The surface this binder covers on small ribosomal subunit protein bS16 spans several strands, their neighboring loops and one side of a helix. It mixes tyrosines, prolines and aliphatic side chains with charged groups, most of them positive.

The target: MAVRIRLRRMGAKKRPYYRLVVADSRVPRDGSYIEAIGSYDPMTEPAVIKVDVEKALLWLSRGAQPSDSARQVLEKAGVLEKYKSGTAAGSGEEGEQNGALAGAGAQDGGTN

The starting binder, a 78-residue minibinder: QSLFEGISFEELQILFYMYFRLVQRGLDPGMFYDDQPPTVEGLEEFRNFVEEIRHEYPEADDAIRILDKLIERLKRQQ

Structure prediction before any mutation:
């Protein structure tokens, strides 16, 4: 089973944004997806990136393959660095990295 | 092969920004090809649409430069 992390266009025509989603690679990119794990809005200055770090790390540990654009979003958010340093703590509740938007993410400038 | 290899996040954001500006105007060059490789023709259509609104967005010149780089790279990869 090939699971991918990719950007899905969301929002109204006049206010689009991307949702970062986990989807089966056999499903068209505008079809259903398994789970939303973040969002990316390139229309703001600076761009807004929000990632549920715990969910992202879980799917990466299960072999989900990010698309080229999703990989860059995950890298900008610091998720790929955390994955390499923290993959051993991806199961169970003790010893896990805490919380979505672990603050070690890209910046304070996110939507909050 | 990854078309976006070596493309910085800042460069990618410029392309997404211009893509959404085109969508807002009804000049949709198709969906962004996140799970399928783009074609030379698709990237050229995107570039041509960016040219149509070029004077309205300072980002457009950079987007055209990035798109030309991607088009040339894709032509080399066949």
């Amino acid at each position: 089973m090939a699971v991918r992390i990719r950007l899905r266009r969301m929002g109204a025509k006049k206010r689009p944004y991307y949702r970062l989603v986990v989807a089966d690679s056999r499903v068209p990119r505008d079809g259903s997806y398994i789970e939303a794990i973040g969002s990316y809005d390139p229309m703001t200055e600076p761009a807004v990136i929000k990632v549920d770090v715990e969910k992202a790390l879980l799917w990466l540990s299960r072999g989900a393959q990010p698309s080229d654009s999703a990989r860059q979003v995950l890298e900008k958010a610091g998720v790929l660095e955390k994955y390499k340093s923290g993959t051993a703590a991806g199961s169970g509740e003790e010893g896990e990295q805490n919380g979505a938007l672990a603050g070690a993410g890209a910046q304070d400038g996110g939507t909050n | 092969q990854s078309l976006f290899e070596g493309i910085s996040f800042e460069e990618l954001q410029i392309l997404f920004y211009m893509y959404f500006r085109l969508v807002q105007r009804g000049l949709d060059p198709g969906m962004f090809y996140d799970d399928q490789p783009p074609t030379v023709e698709g990237l050229e259509e995107f570039r041509n649409f960016v040219e149509e609104i070029r004077h309205e967005y300072p980002e457009a010149d950079d987007a055209i430069r990035i798109l030309d780089k991607l088009i040339e790279r894709l032509k080399r990869q066949q």

Every structure and outcome here comes from computer prediction, and none has been measured. Each design mutates the baseline, the best binder so far, and is compared with it.

The first design is Phe20Asn, in the binder's first helix, where the ring lies against the target's Arg9, Pro16, Tyr17, Tyr18, Pro42 and Met43. The result is a better predicted binder and becomes the baseline. Asparagine covers less surface but hydrogen bonds to Tyr18 and the backbone of Pro16, which probably outweighs the lost packing.

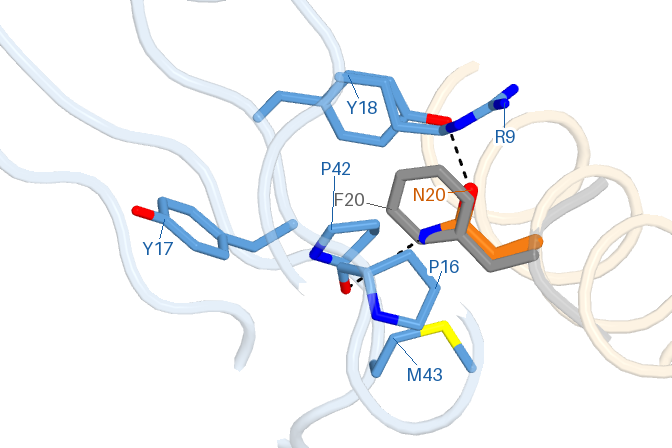
Phe20Asn beside target Arg9, Pro16, Tyr17, Tyr18, Pro42 and Met43, with the old side chain gray, the new one orange and the target's residues blue. Only one of the repeated predictions is pictured each time, with dashes for its possible hydrogen bonds; the text follows the consensus of the predictions, so the two can differ.

Phe32Trp changes a binder loop residue with no lasting target contact. This design is predicted to bind more tightly, and the mutation is kept. Tryptophan makes no steady contact either, so any benefit is presumably indirect: the binder's Tyr19 now hydrogen bonds to target Arg9, and its Gln24 rests against Lys14.

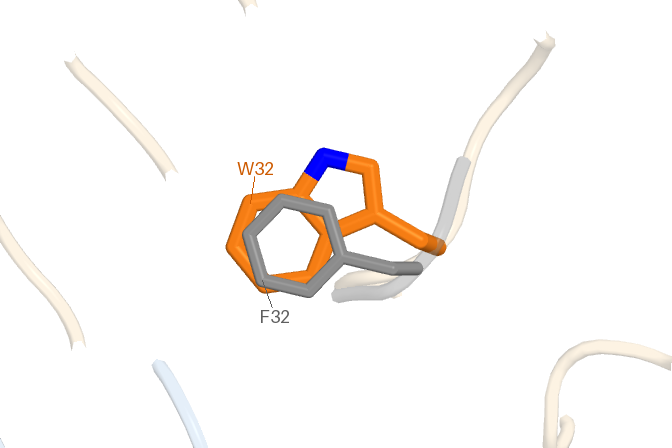
Phe32Trp, with no target residue near enough to draw.

Next door, Met31Gln replaces a side chain that leans on the target's Arg29. Predicted binding is essentially unchanged, and the baseline stands. Glutamine lets go of Arg29, suggesting that this contact matters little.

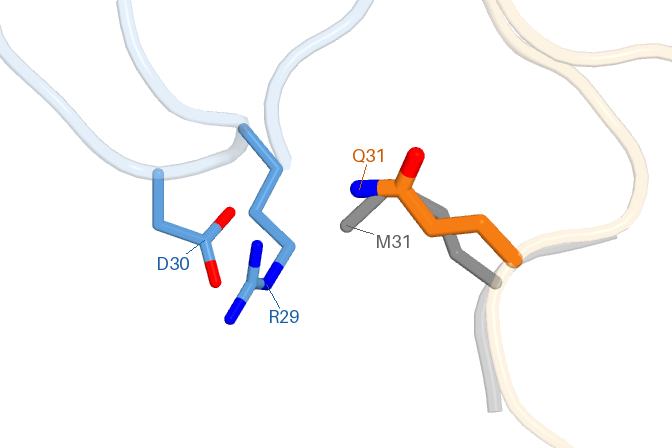
Met31Gln with target Arg29 and Asp30.

Phe9Val shrinks a residue of the first helix that sits among the target's Tyr40, Ile49, Gln72, Val73 and Lys76. The design is predicted to bind much more weakly. The binder shifts, and valine reaches only Gln72 and Glu75. It seems too short to fill the largely hydrophobic hollow that holds the ring.

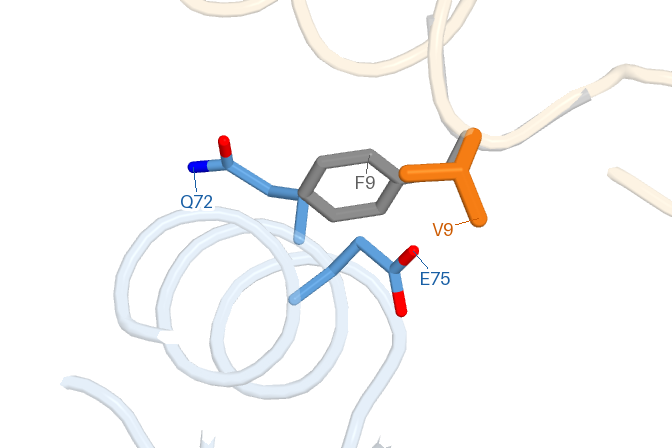
Phe9Val with target Gln72 and Glu75, the old binder superimposed on the new pose.

One turn along, Gln13Ile alters a residue that touches target Pro42 and hydrogen bonds to the backbone there and at Thr44. This is a far poorer predicted binder, with no reliable placement on the target. Isoleucine's side chain cannot form hydrogen bonds, which may be the cause.

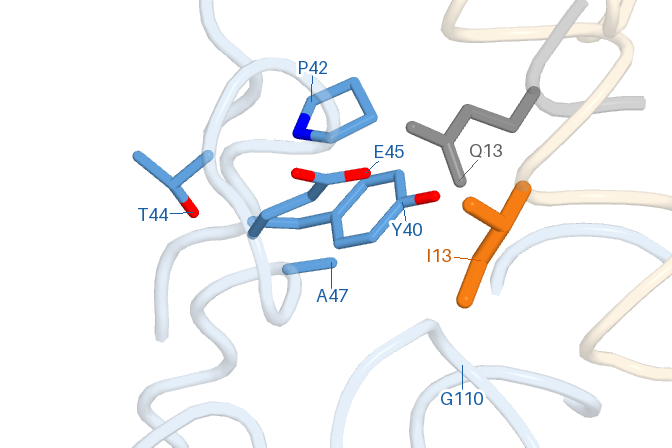
Gln13Ile with target Tyr40, Pro42, Thr44, Glu45, Ala47 and Gly110.

Asn20Val swaps out the amide that bonds to the target's Tyr18 and Pro16 backbone. Predicted binding is much weaker. Valine still touches Pro16, Tyr18 and Met43 but makes neither hydrogen bond, so a compact shape alone appears insufficient.

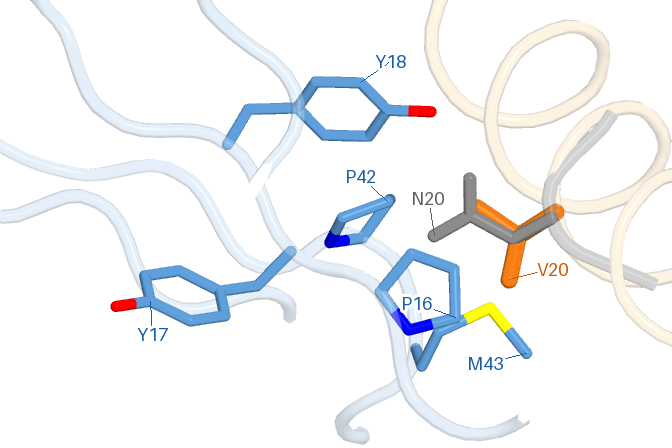
Asn20Val with target Pro16, Tyr17, Tyr18, Pro42 and Met43.

Asn20Arg puts a long, charged side chain in place of the same hydrogen-bonding amide. It makes a far poorer predicted binder. Arginine touches target Met43 and forms a salt bridge with Glu45, but the pose moves, and the new pairing evidently cannot replace asparagine's bonds.

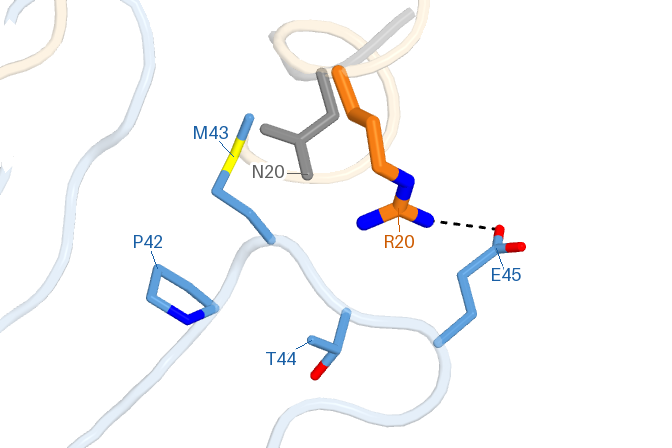
Asn20Arg with target Pro42, Met43, Thr44 and Glu45, the old binder overlaid on the new pose.

Arg21Ala trims a helix residue that rests against the target's Met43. The design is predicted to bind far more weakly. Alanine has no steady target contact. Arginine's long stem may help cover the methionine, though one lost contact hardly explains so large a drop.

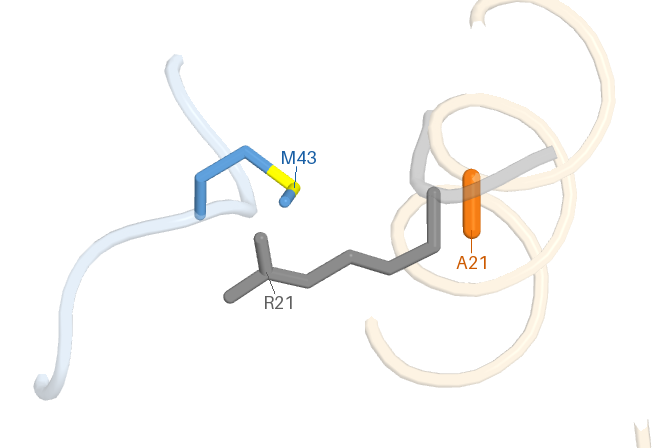
Arg21Ala with target Met43.

Tyr19Ala trims another residue of that helix, one that hydrogen bonds to target Arg9. This is a much better predicted binder, and it takes over as the baseline. Alanine only grazes the target's Tyr18, but the binder's Pro29 now meets Arg9, and its Gln13 trades Pro42 for a hydrogen bond to Tyr40. Removing the ring may let the binder settle more comfortably.

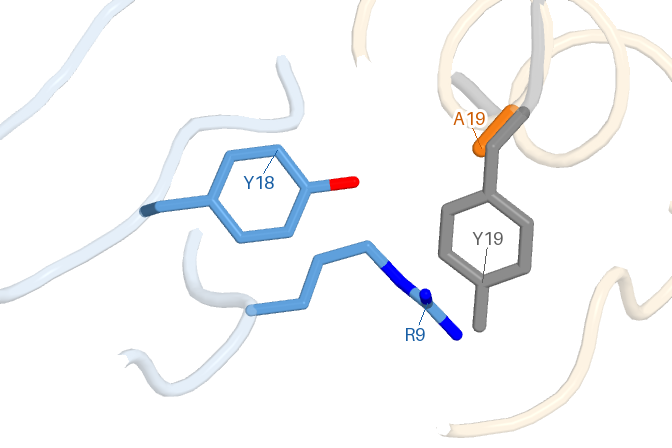
Tyr19Ala with target Arg9 and Tyr18.

On this background, Asn20Phe restores the original ring in place of the amide bonded to target Pro16 and Tyr18. Predicted binding becomes much weaker. The ring regains its broad contacts, but those hydrogen bonds go, as does the one from binder Gln13 to Tyr40. As with valine and arginine, nothing seems to substitute for asparagine's polar fit.

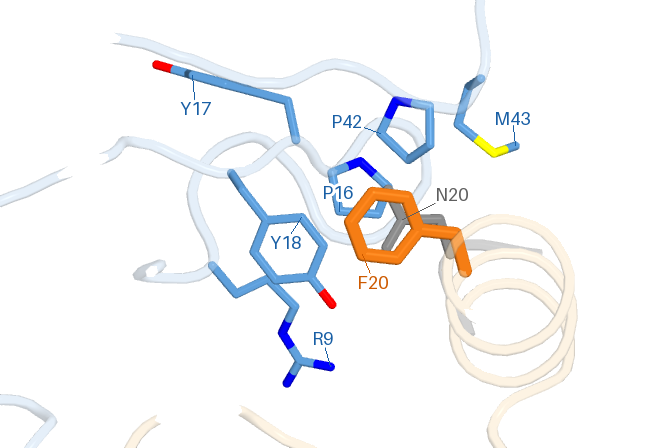
Asn20Phe with target Arg9, Pro16, Tyr17, Tyr18, Pro42 and Met43.

Phe16Trp enlarges a ring in the middle of the binder's helix, nestled among the target's Leu7, Tyr18, Tyr40 and Pro42. The result is a far poorer predicted binder, and its position on the target becomes uncertain. The space probably fits phenylalanine too closely to admit an indole.

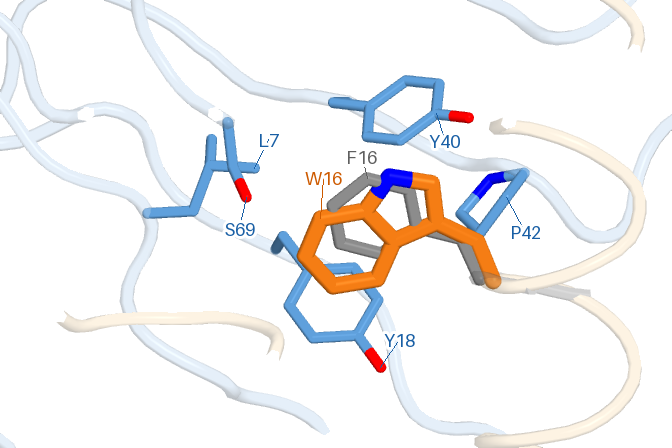
Phe16Trp with target Leu7, Tyr18, Tyr40, Pro42 and Ser69.

Gln13Asn/Gln24Met/Met31Asp changes three binder residues together. Gln13 bonds to target Tyr40, Gln24 touches Lys14 and Pro16 while bonding to the Lys14 backbone, and Met31 lies against Arg29. The combination is predicted to bind more tightly and becomes the baseline. Asn13 keeps the Tyr40 bond, Met24 keeps the packing without the backbone bond, and Asp31 has no steady partner. Methionine plausibly suits proline's ring and lysine's stem, but no single mutation can be credited.

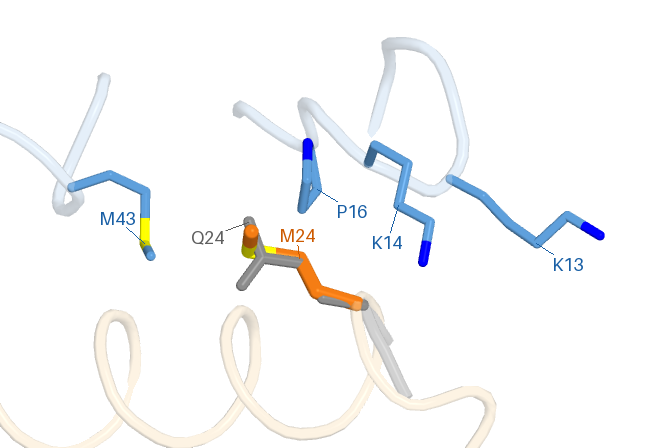
Gln24Met with target Lys13, Lys14, Pro16 and Met43.

Phe9Gln/Asn13Met/Asp34Glu alters the ring lodged by target Tyr40, Ile49 and Val73, the amide bonded to Tyr40, and a loop residue paired with Arg6. This design is predicted to bind far more weakly, and no convincing complex emerges. Earlier results at binder positions 9 and 13 make both suspects, though the three effects cannot be separated.

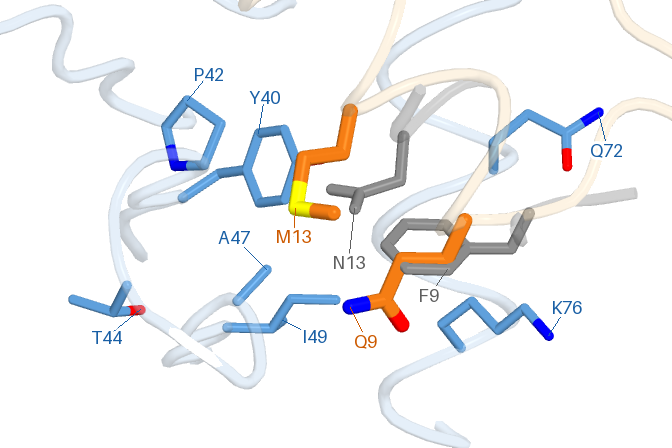
Phe9Gln and Asn13Met with target Tyr40, Pro42, Thr44, Ala47, Ile49, Gln72 and Lys76.

Near the binder's N-terminus, Ser2Tyr replaces a residue that hydrogen bonds to target Asp68. Predicted binding stays about level, so serine remains. Tyrosine lies against Asp68 and Arg71 and bonds to Gln72, apparently an even trade at the edge of the interface.

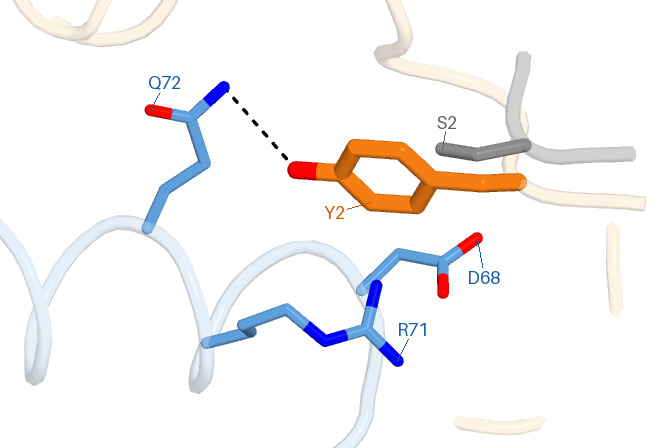
Ser2Tyr with target Asp68, Arg71 and Gln72.

Tyr33Trp enlarges a binder loop residue that touches the target's Leu7 and Tyr18, bonds to the Arg9 backbone, and bonds through its own backbone to Ser69. It is a poorer predicted binder. Tryptophan touches more of the target, but its side chain bonds to the backbone of Leu7 instead of Arg9. Tyrosine's hydroxyl may simply be better placed.

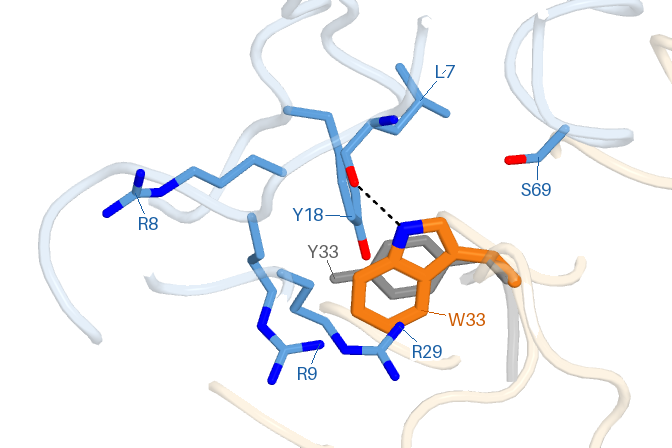
Tyr33Trp with target Leu7, Arg8, Arg9, Tyr18, Arg29 and Ser69.

In Leu3Phe/Phe4Leu/Asp34Arg, the outgoing Leu3 brushes target Asp68, Phe4 rests on Asp68 and Ser69, and Asp34 forms a salt bridge with Arg6. The design is about as good a predicted binder as the baseline and is not adopted. Phe3 and Leu4 keep similar contacts, with Leu4 adding a backbone bond to Asp68. Arg34 loses the salt bridge and sits against the like-charged target Arg29. These positions may be tolerant, or gains and losses may cancel.

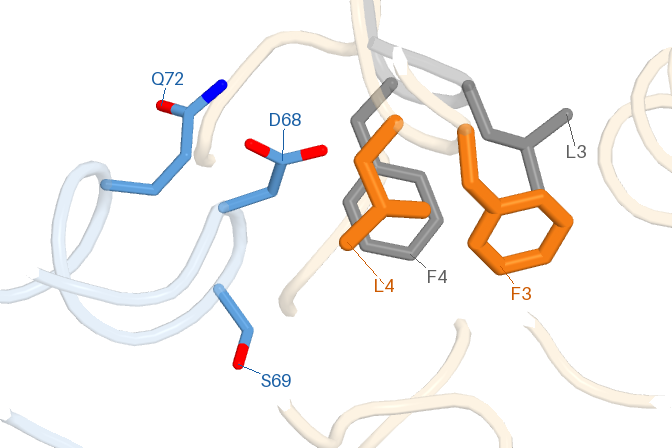
Leu3Phe and Phe4Leu with target Asp68, Ser69 and Gln72.

The best design overall therefore carries Gln13Asn/Tyr19Ala/Asn20 in its first helix, the last from Phe20Asn, together with Gln24Met/Met31Asp/Phe32Trp. It is a far better predicted binder than the starting design, and its interface is modelled with confidence.

Its sequence: QSLFEGISFEELNILFYMANRLVMRGLDPGDWYDDQPPTVEGLEEFRNFVEEIRHEYPEADDAIRILDKLIERLKRQQ

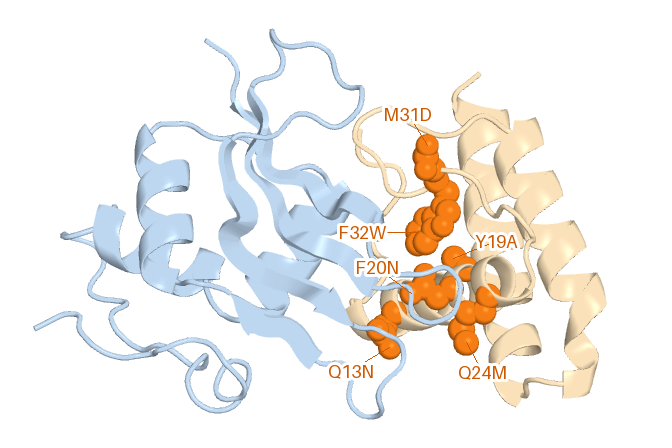
The whole final complex, with the target pale blue, the binder pale orange and side chains that differ from the start as orange spheres.

For this target, the predictions favor a helix that presents two phenylalanines: binder position 9 against the target's Tyr40, Ile49 and Val73, and position 16 among Leu7, Tyr18, Tyr40 and Pro42. Beside them they favor amides, with asparagine or glutamine at 13 bonding to Tyr40 and asparagine at 20 bonding to Tyr18 and the Pro16 backbone. Binder position 19 does better small, while arginine at 21 covers target Met43 and methionine at 24 is compatible with Lys14 and Pro16. In the binder's loop, tryptophan is preferred at 32 and tyrosine at 33, whereas position 31 and the N-terminus look more forgiving.

The changes to avoid, by the same predictions, are shrinking binder residues 9 or 21, enlarging the rings at 16 or 33, and giving up the hydrogen bonds at 13 or 20, even for a side chain that touches more of the target.